A phenylalanine on a surface loop is the landmark of this site on a bacterial DUF2442 domain-containing protein, and the starting nanobody gathers several side chains around it. All structures and binding outcomes here are computational predictions, not measurements.

Target: MEKVIKVVPKEDFRLLITFNTGETKLFDARSYLEKGVFTKLKQPELFRQAYVAFDTVCWPGELDIAPETLYDASVPLSVCEDPPEYKSG

Starting nanobody: QLQLQESGPGLVKPSETLSLTCTVSGGSISSSNDYWGWIRQPPGKGLEWIGHISSSGTASYNPSLENRVTISVDTSKNQFSLKLSSVTAADTAVYYCARKRYKKHITLSSHVRGQGTLVTVSS

Predicted starting complex, target first:
């Protein structure tokens, strides 16, 4: 079972995720933020507060995405360029 | 419905052990699909995972804390606990206990969290 060990929020609601497999992949969260209570994460300041807990990616408000979803829907960095992080402040 | 309540001292002296208990009501700590965790938020900073434990006693800890942290389950009291040794002012935070229930085929999920308790590390 894949486990998330690190997450870095990126611009345009993307996440750079490192898994226990040693892989670092880019996850596009945009379509997931259209659903139910996850729409609140369309606020970039809330989205950028993503953190690792319970072996997956979580946000304030007690929301999380299944780690197998994060793994299966992410693309390897060799497929795309590393996008810029959110600007500080 | 499931409720989690943190309890323990709100003030801990430097170098001592921070000890908190989470009491679970409205549900059983013994469910095989549940993970019981501790999360904290230092003043003005983001949420930080401390660790979690399964009902069978298998624990996983944040590597930055793992040499100082122990999480335990007491199924007879329907409780789980946190001990964090050798505390400093950097360990001042609001501490939350939480339950994550794993369900196969669920993509978007949530977890249950207690109301939180402030623990201050101060002389």
């Amino acid at each position: 079972m894949e486990k998330v060990i690190k997450v870095v929020p990126k611009e345009d609601f993307r996440l750079l995720i490192t898994f226990n497999t040693g892989e670092t992949k880019l996850f596009d969260a945009r379509s997931y933020l259209e659903k139910g209570v996850f729409t609140k994460l369309k606020q970039p300041e809330l989205f950028r507060q993503a953190y690792v807990a319970f072996d997956t990616v979580c946000w304030p408000g007690e929301l999380d995405i299944a780690p197998e979803t994060l793994y299966d829907a992410s693309v390897p960095l060799s497929v795309c360029e590393d996008p810029p992080e959110y600007k500080s402040g | 419905q499931l409720q989690l309540q943190e309890s323990g001292p709100g003030l801990v002296k430097p170098s001592e052990t921070l000890s908190l208990t989470c009491t679970v009501s409205g549900g059983s700590i013994s469910s095989s699909n549940d993970y019981w965790g501790w999360i904290r938020q230092p003043p003005g900073k983001g949420l930080e995972w401390i660790g979690h434990i399964s009902s069978s006693g298998t624990a996983s800890y944040n590597p930055s804390l793992e040499n100082r942290v122990t999480i335990s389950v007491d199924t007879s009291k329907n409780q789980f606990s946190l001990k964090l040794s050798s505390v400093t002012a950097a360990d001042t935070a609001v501490y939350y206990c939480a339950r994550k229930r794993y369900k196969k085929h669920i993509t978007l999920s949530s977890h249950v969290r207690g109301q939180g308790t402030l623990v201050t590390v101060s002389s």

Numbering runs sequentially along each chain, not by an antibody scheme. The phenylalanine is target F54. Nearby, the binder's CDR3 forms backbone hydrogen bonds with target E62, D64 and A66. Each mutant is made from, and compared with, the best binder so far, called the parent.

## G37T+A98R+L108K

Does G37T+A98R+L108K help or hurt predicted binding?

It hurts greatly, and no reliable binding mode emerges. In the parent, binder G37 grazes target F54, binder A98 rests against that ring, and binder L108 nestles among target Y32, K35, F38 and I65. Crowding the ring or putting charge into a largely nonpolar pocket could be responsible, but this mutant cannot separate the causes.

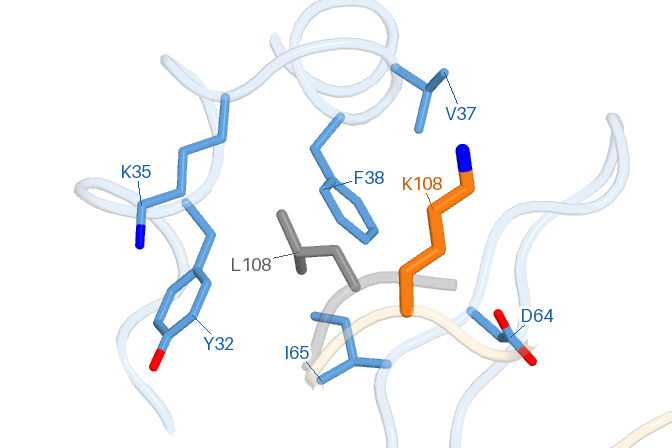
L108K beside target Y32, K35, F38 and I65, with the old side chain gray, the new one orange and target residues blue. Dashes in these pictures mark polar contacts in a single prediction; the text counts only contacts that most of the models share.

## S109P

Is S109P expected to enhance or reduce affinity?

It is expected to reduce it sharply, leaving the complex poorly defined. Binder S109, in CDR3, shares a backbone hydrogen bond with target D64. Proline lacks an amide hydrogen and restricts the backbone, so it probably disrupts this strand-like pairing.

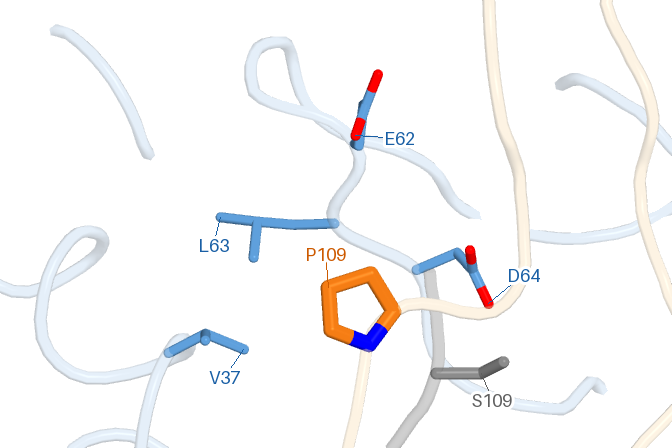
S109P near target V37, E62, L63 and D64.

## G37M

Would you expect G37M to destabilise the complex?

Yes, severe destabilisation is predicted, with no convincing placement of the binder. Binder G37, in CDR1, only brushes target F54. Glycine's missing side chain may leave room for the ring that methionine takes away.

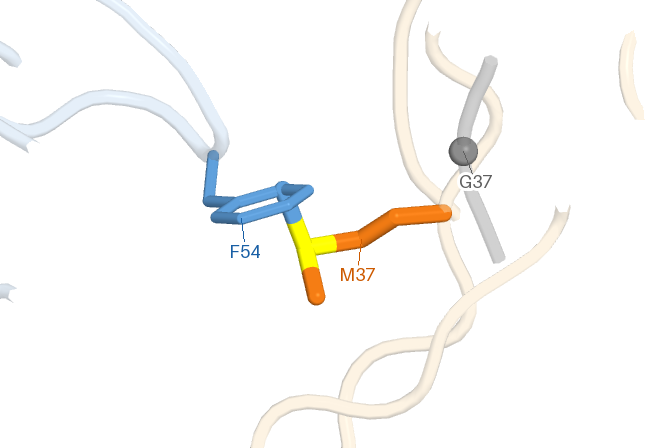
G37M beside target F54.

## S110I

How would S110I change the interaction?

It is predicted to strengthen it, and this mutant becomes the parent. Binder S110, in CDR3, makes only glancing contact with target E62, L63 and D64, whereas isoleucine packs against target V37, E62 and L63. Its branched hydrocarbon probably covers nonpolar surface that serine leaves open.

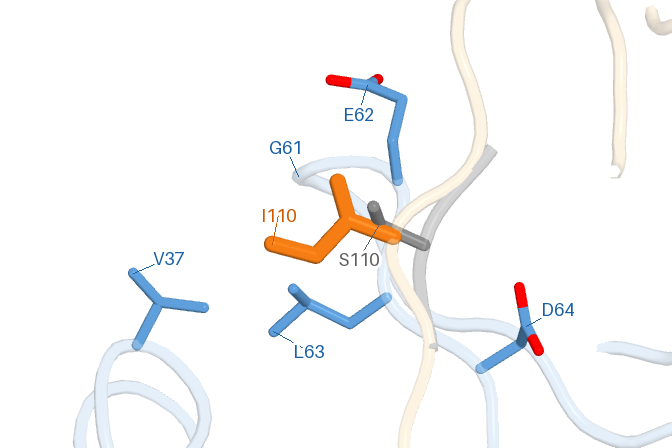
S110I among target V37, E62, L63 and D64.

## H52M+I106V+L108W

Does H52M+I106V+L108W gain or lose affinity?

It loses heavily in predicted affinity and finds no dependable pose. In the parent, H52 of CDR2 lies against target F54, while in CDR3, I106 skims target A66 and L108 occupies its pocket. Tryptophan may be too bulky there, although either accompanying substitution could contribute.

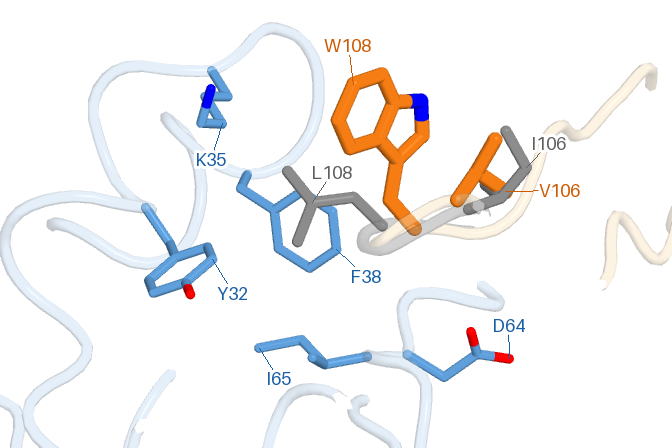
L108W and I106V with target Y32, K35, F38 and I65.

## L108F

Does L108F help or hurt binding?

It hurts predicted binding badly. Phenylalanine still meets target Y32, F38 and I65, but no longer K35, and binder H111 loses its hydrogen bond to target D64. A flat, rigid ring may suit this pocket less well than branched leucine.

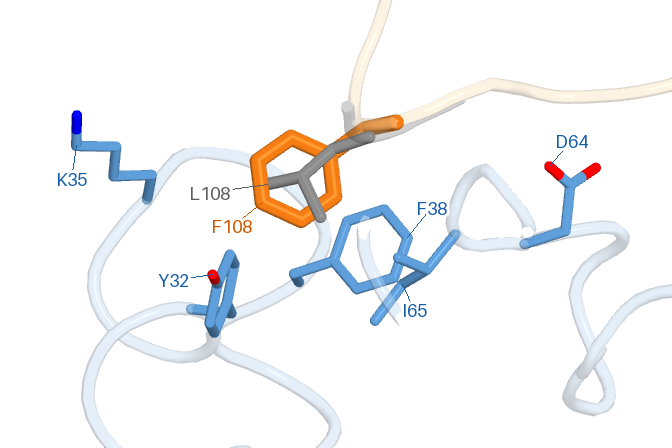
L108F among target Y32, K35, F38 and I65.

## Y35F

Should Y35F enhance or reduce affinity?

It is expected to do neither, and the parent is kept. Both side chains at this CDR1 position lean on target F54, suggesting that the ring supplies the contact and the hydroxyl adds little.

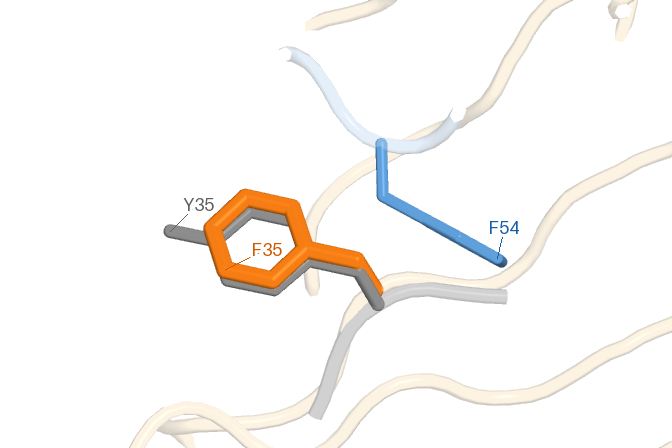
Y35F next to target F54.

## K104R+T107V+H111F

Would K104R+T107V+H111F destabilise the complex?

No, the modelled complex is stabilised, and all three CDR3 substitutions are carried forward. Binder position 104 has no lasting target contact either way. Binder V107 preserves threonine's packing with target Y32 and T69 and its backbone bond to target A66.

Binder F111, like histidine, touches target F54, C58 and E62 and pairs backbones with E62, but it gives up a further hydrogen bond to that backbone and one to target D64. More hydrophobic packing may outweigh these losses, though no single substitution can take the credit.

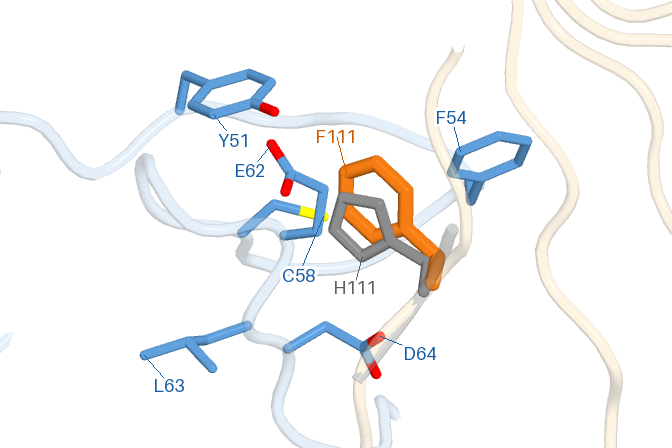
H111F among target F54, C58, E62 and D64.

## K100R

What would K100R do to the interaction?

It would strengthen it, by prediction, and R100 joins the parent. Both lysine and arginine at this CDR3 position contact target F54 and D64 and form a salt bridge with D64. The contacts alone do not explain the gain, but arginine's flat guanidinium group may fit the ring and carboxylate better.

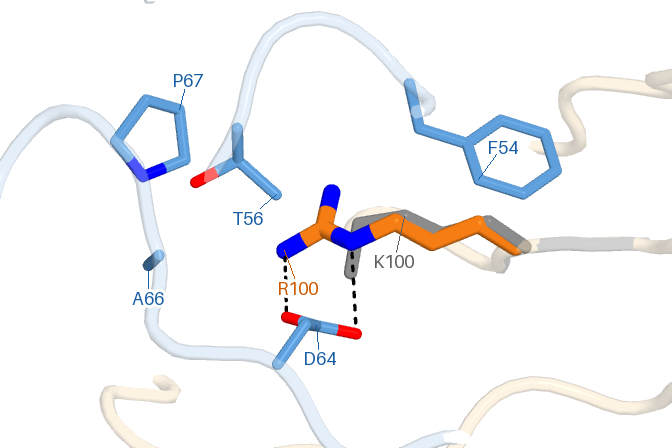
K100R with target F54, T56 and D64.

## L108F in the current parent

Does L108F gain or lose affinity in this background?

Predicted affinity again falls steeply. This time phenylalanine retains all of leucine's partners, while binder H52 loses a hydrogen bond that the parent makes to target D55. Losing contact with target K35 therefore cannot explain both results, and side-chain shape is the likelier cause.

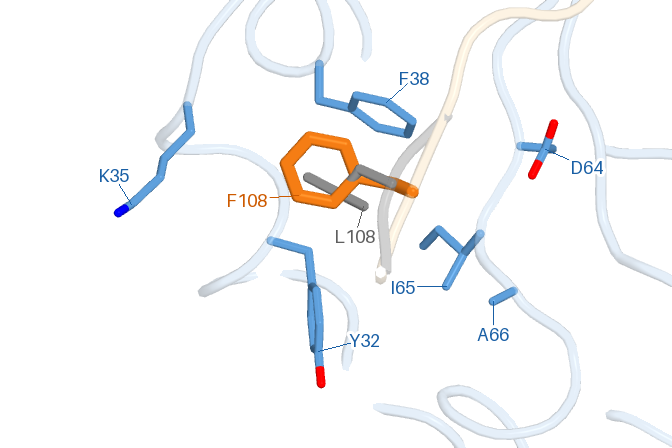
L108F beside target Y32, K35, F38, I65 and A66.

## R100V

Does R100V help or hurt binding?

It greatly hurts computed binding, and the binder's placement becomes uncertain. Short, neutral valine cannot reproduce arginine's salt bridge to target D64 and may also miss target F54. Together with K100R, this suggests a need for reach and positive charge.

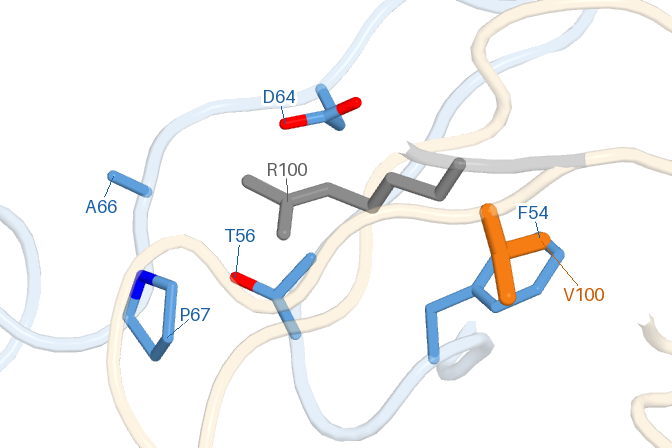
R100V laid onto the parent's pose, near target F54, T56 and D64.

## G37I

Is G37I expected to raise or lower affinity?

A large drop is expected, with no well-defined complex. Like methionine, isoleucine adds bulk where binder G37 lightly meets target F54. Both results suggest that space matters more here than extra hydrophobic surface.

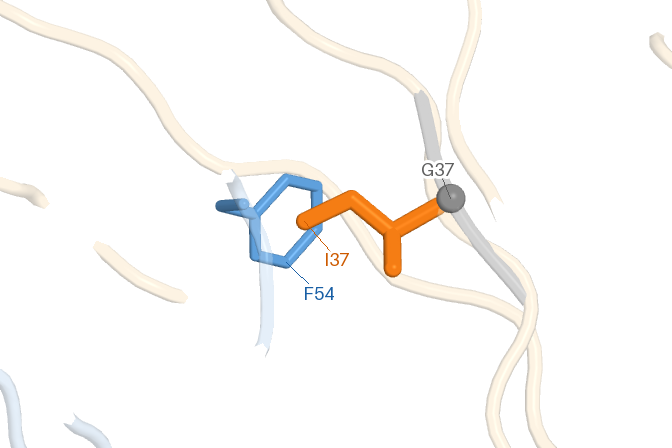
G37I laid onto the parent's pose, beside target F54.

## W36T

Would you expect W36T to destabilise the complex?

Yes, predicted stability falls a long way. Both residues at this CDR1 position hardly reach target F54, and binder Y102 even gains a hydrogen bond to target E68, so the contacts do not explain the loss. Tryptophan may support the nanobody's own fold.

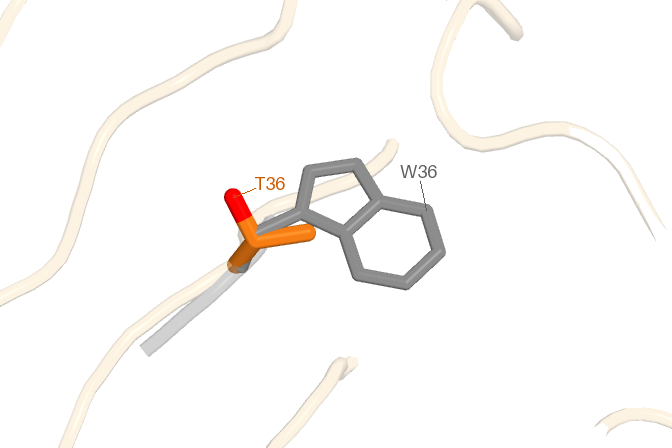
W36T, with no target residue close enough to be drawn.

## I106N+V107N+S109T

How would I106N+V107N+S109T change the interaction?

It would greatly weaken the modelled interaction. Binder N106 has no stable target contact. Binder N107 keeps target Y32 but loses T69 and the backbone bond to A66. Binder T109 retains a hydrogen bond to target D64 but not the backbone pairing.

Elsewhere, binder L108 parts from target Y32, binder I110 from target L63, and binder H52 loses its bond to target D55. New packing and a hydrogen bond between binder Y102 and target E68 do not compensate. The substitutions together appear to loosen CDR3 from the target strand.

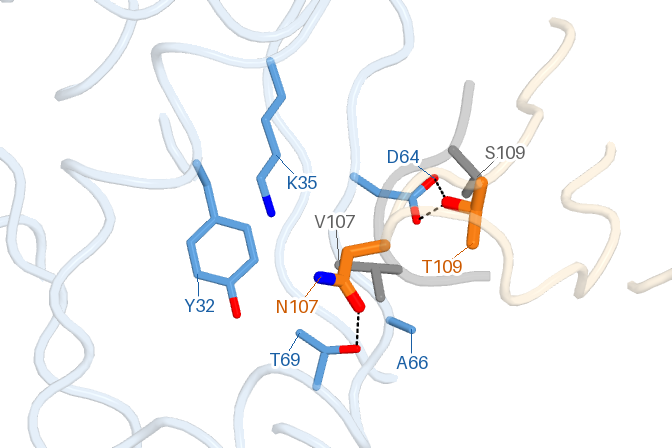
V107N and S109T with target Y32, D64, A66 and T69.

## I110Y

Does I110Y gain or lose affinity?

It loses predicted affinity. Tyrosine keeps target V37 and L63 but gives up E62, and the bond from binder H52 to target D55 disappears. This patch seems to suit a compact aliphatic group better than either small serine or long tyrosine.

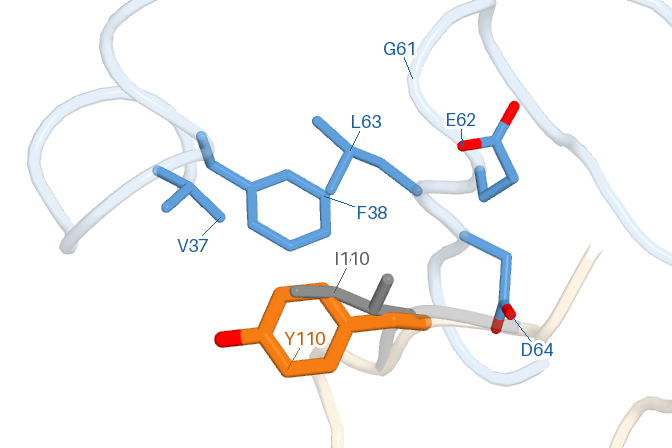
I110Y among target V37, F38, E62 and L63.

## I106Y

Does I106Y help or hurt binding?

It is predicted to hurt a great deal. Either side chain only brushes target A66, although binder H52 again loses its bond to target D55. The local contacts leave so large an effect unexplained, and a change in CDR3 conformation is one possibility.

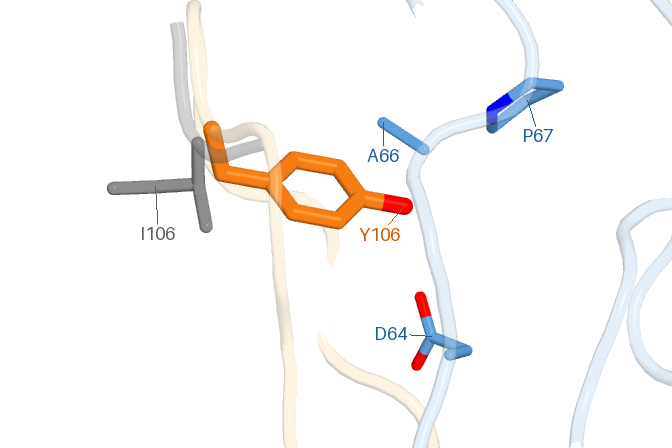
I106Y near target D64, A66 and P67.

## What does this target want from a binder?

The best design carries K100R+K104R+T107V+S110I+H111F. It is predicted to bind far better than the starting nanobody, with a confidently modelled interface.

Its sequence: QLQLQESGPGLVKPSETLSLTCTVSGGSISSSNDYWGWIRQPPGKGLEWIGHISSSGTASYNPSLENRVTISVDTSKNQFSLKLSSVTAADTAVYYCARRRYKRHIVLSIFVRGQGTLVTVSS

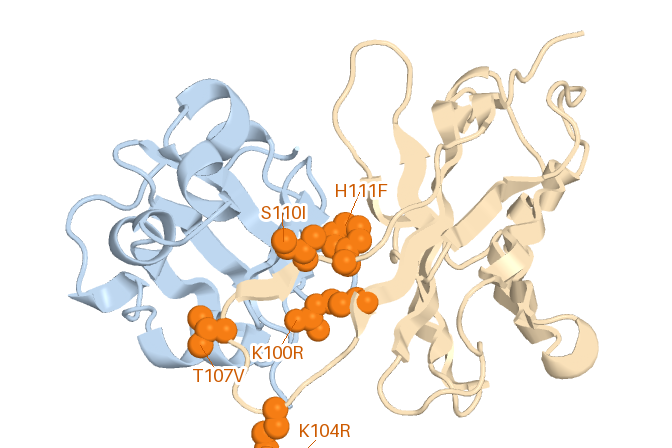
The whole final complex, with the target pale blue, the binder pale orange and side chains that differ from the start as orange spheres.

The predictions favor a CDR3 whose backbone at positions 107, 109 and 111 pairs with target A66, D64 and E62. Along it, they favor well-fitted nonpolar side chains: leucine at 108 for the pocket around target Y32, F38 and I65, and isoleucine at 110 for target V37 and L63. Binder V107 and F111 fit this pattern, though their support comes from a combined mutant.

Target F54 is best surrounded by binder H52, A98, F111, an aromatic ring at 35 and arginine at 100, which also pairs with target D64. In the binder's framework, I39, L47 and W49 cover the patch at target Y51, A53 and P60, while binder R113 forms a salt bridge with target E62.

The predictions disfavor added bulk at binder position 37, aromatic rings at 106, 108 or 110, proline at 109, valine at 100 and threonine in place of W36, along with combinations that disturb CDR3's backbone pairing.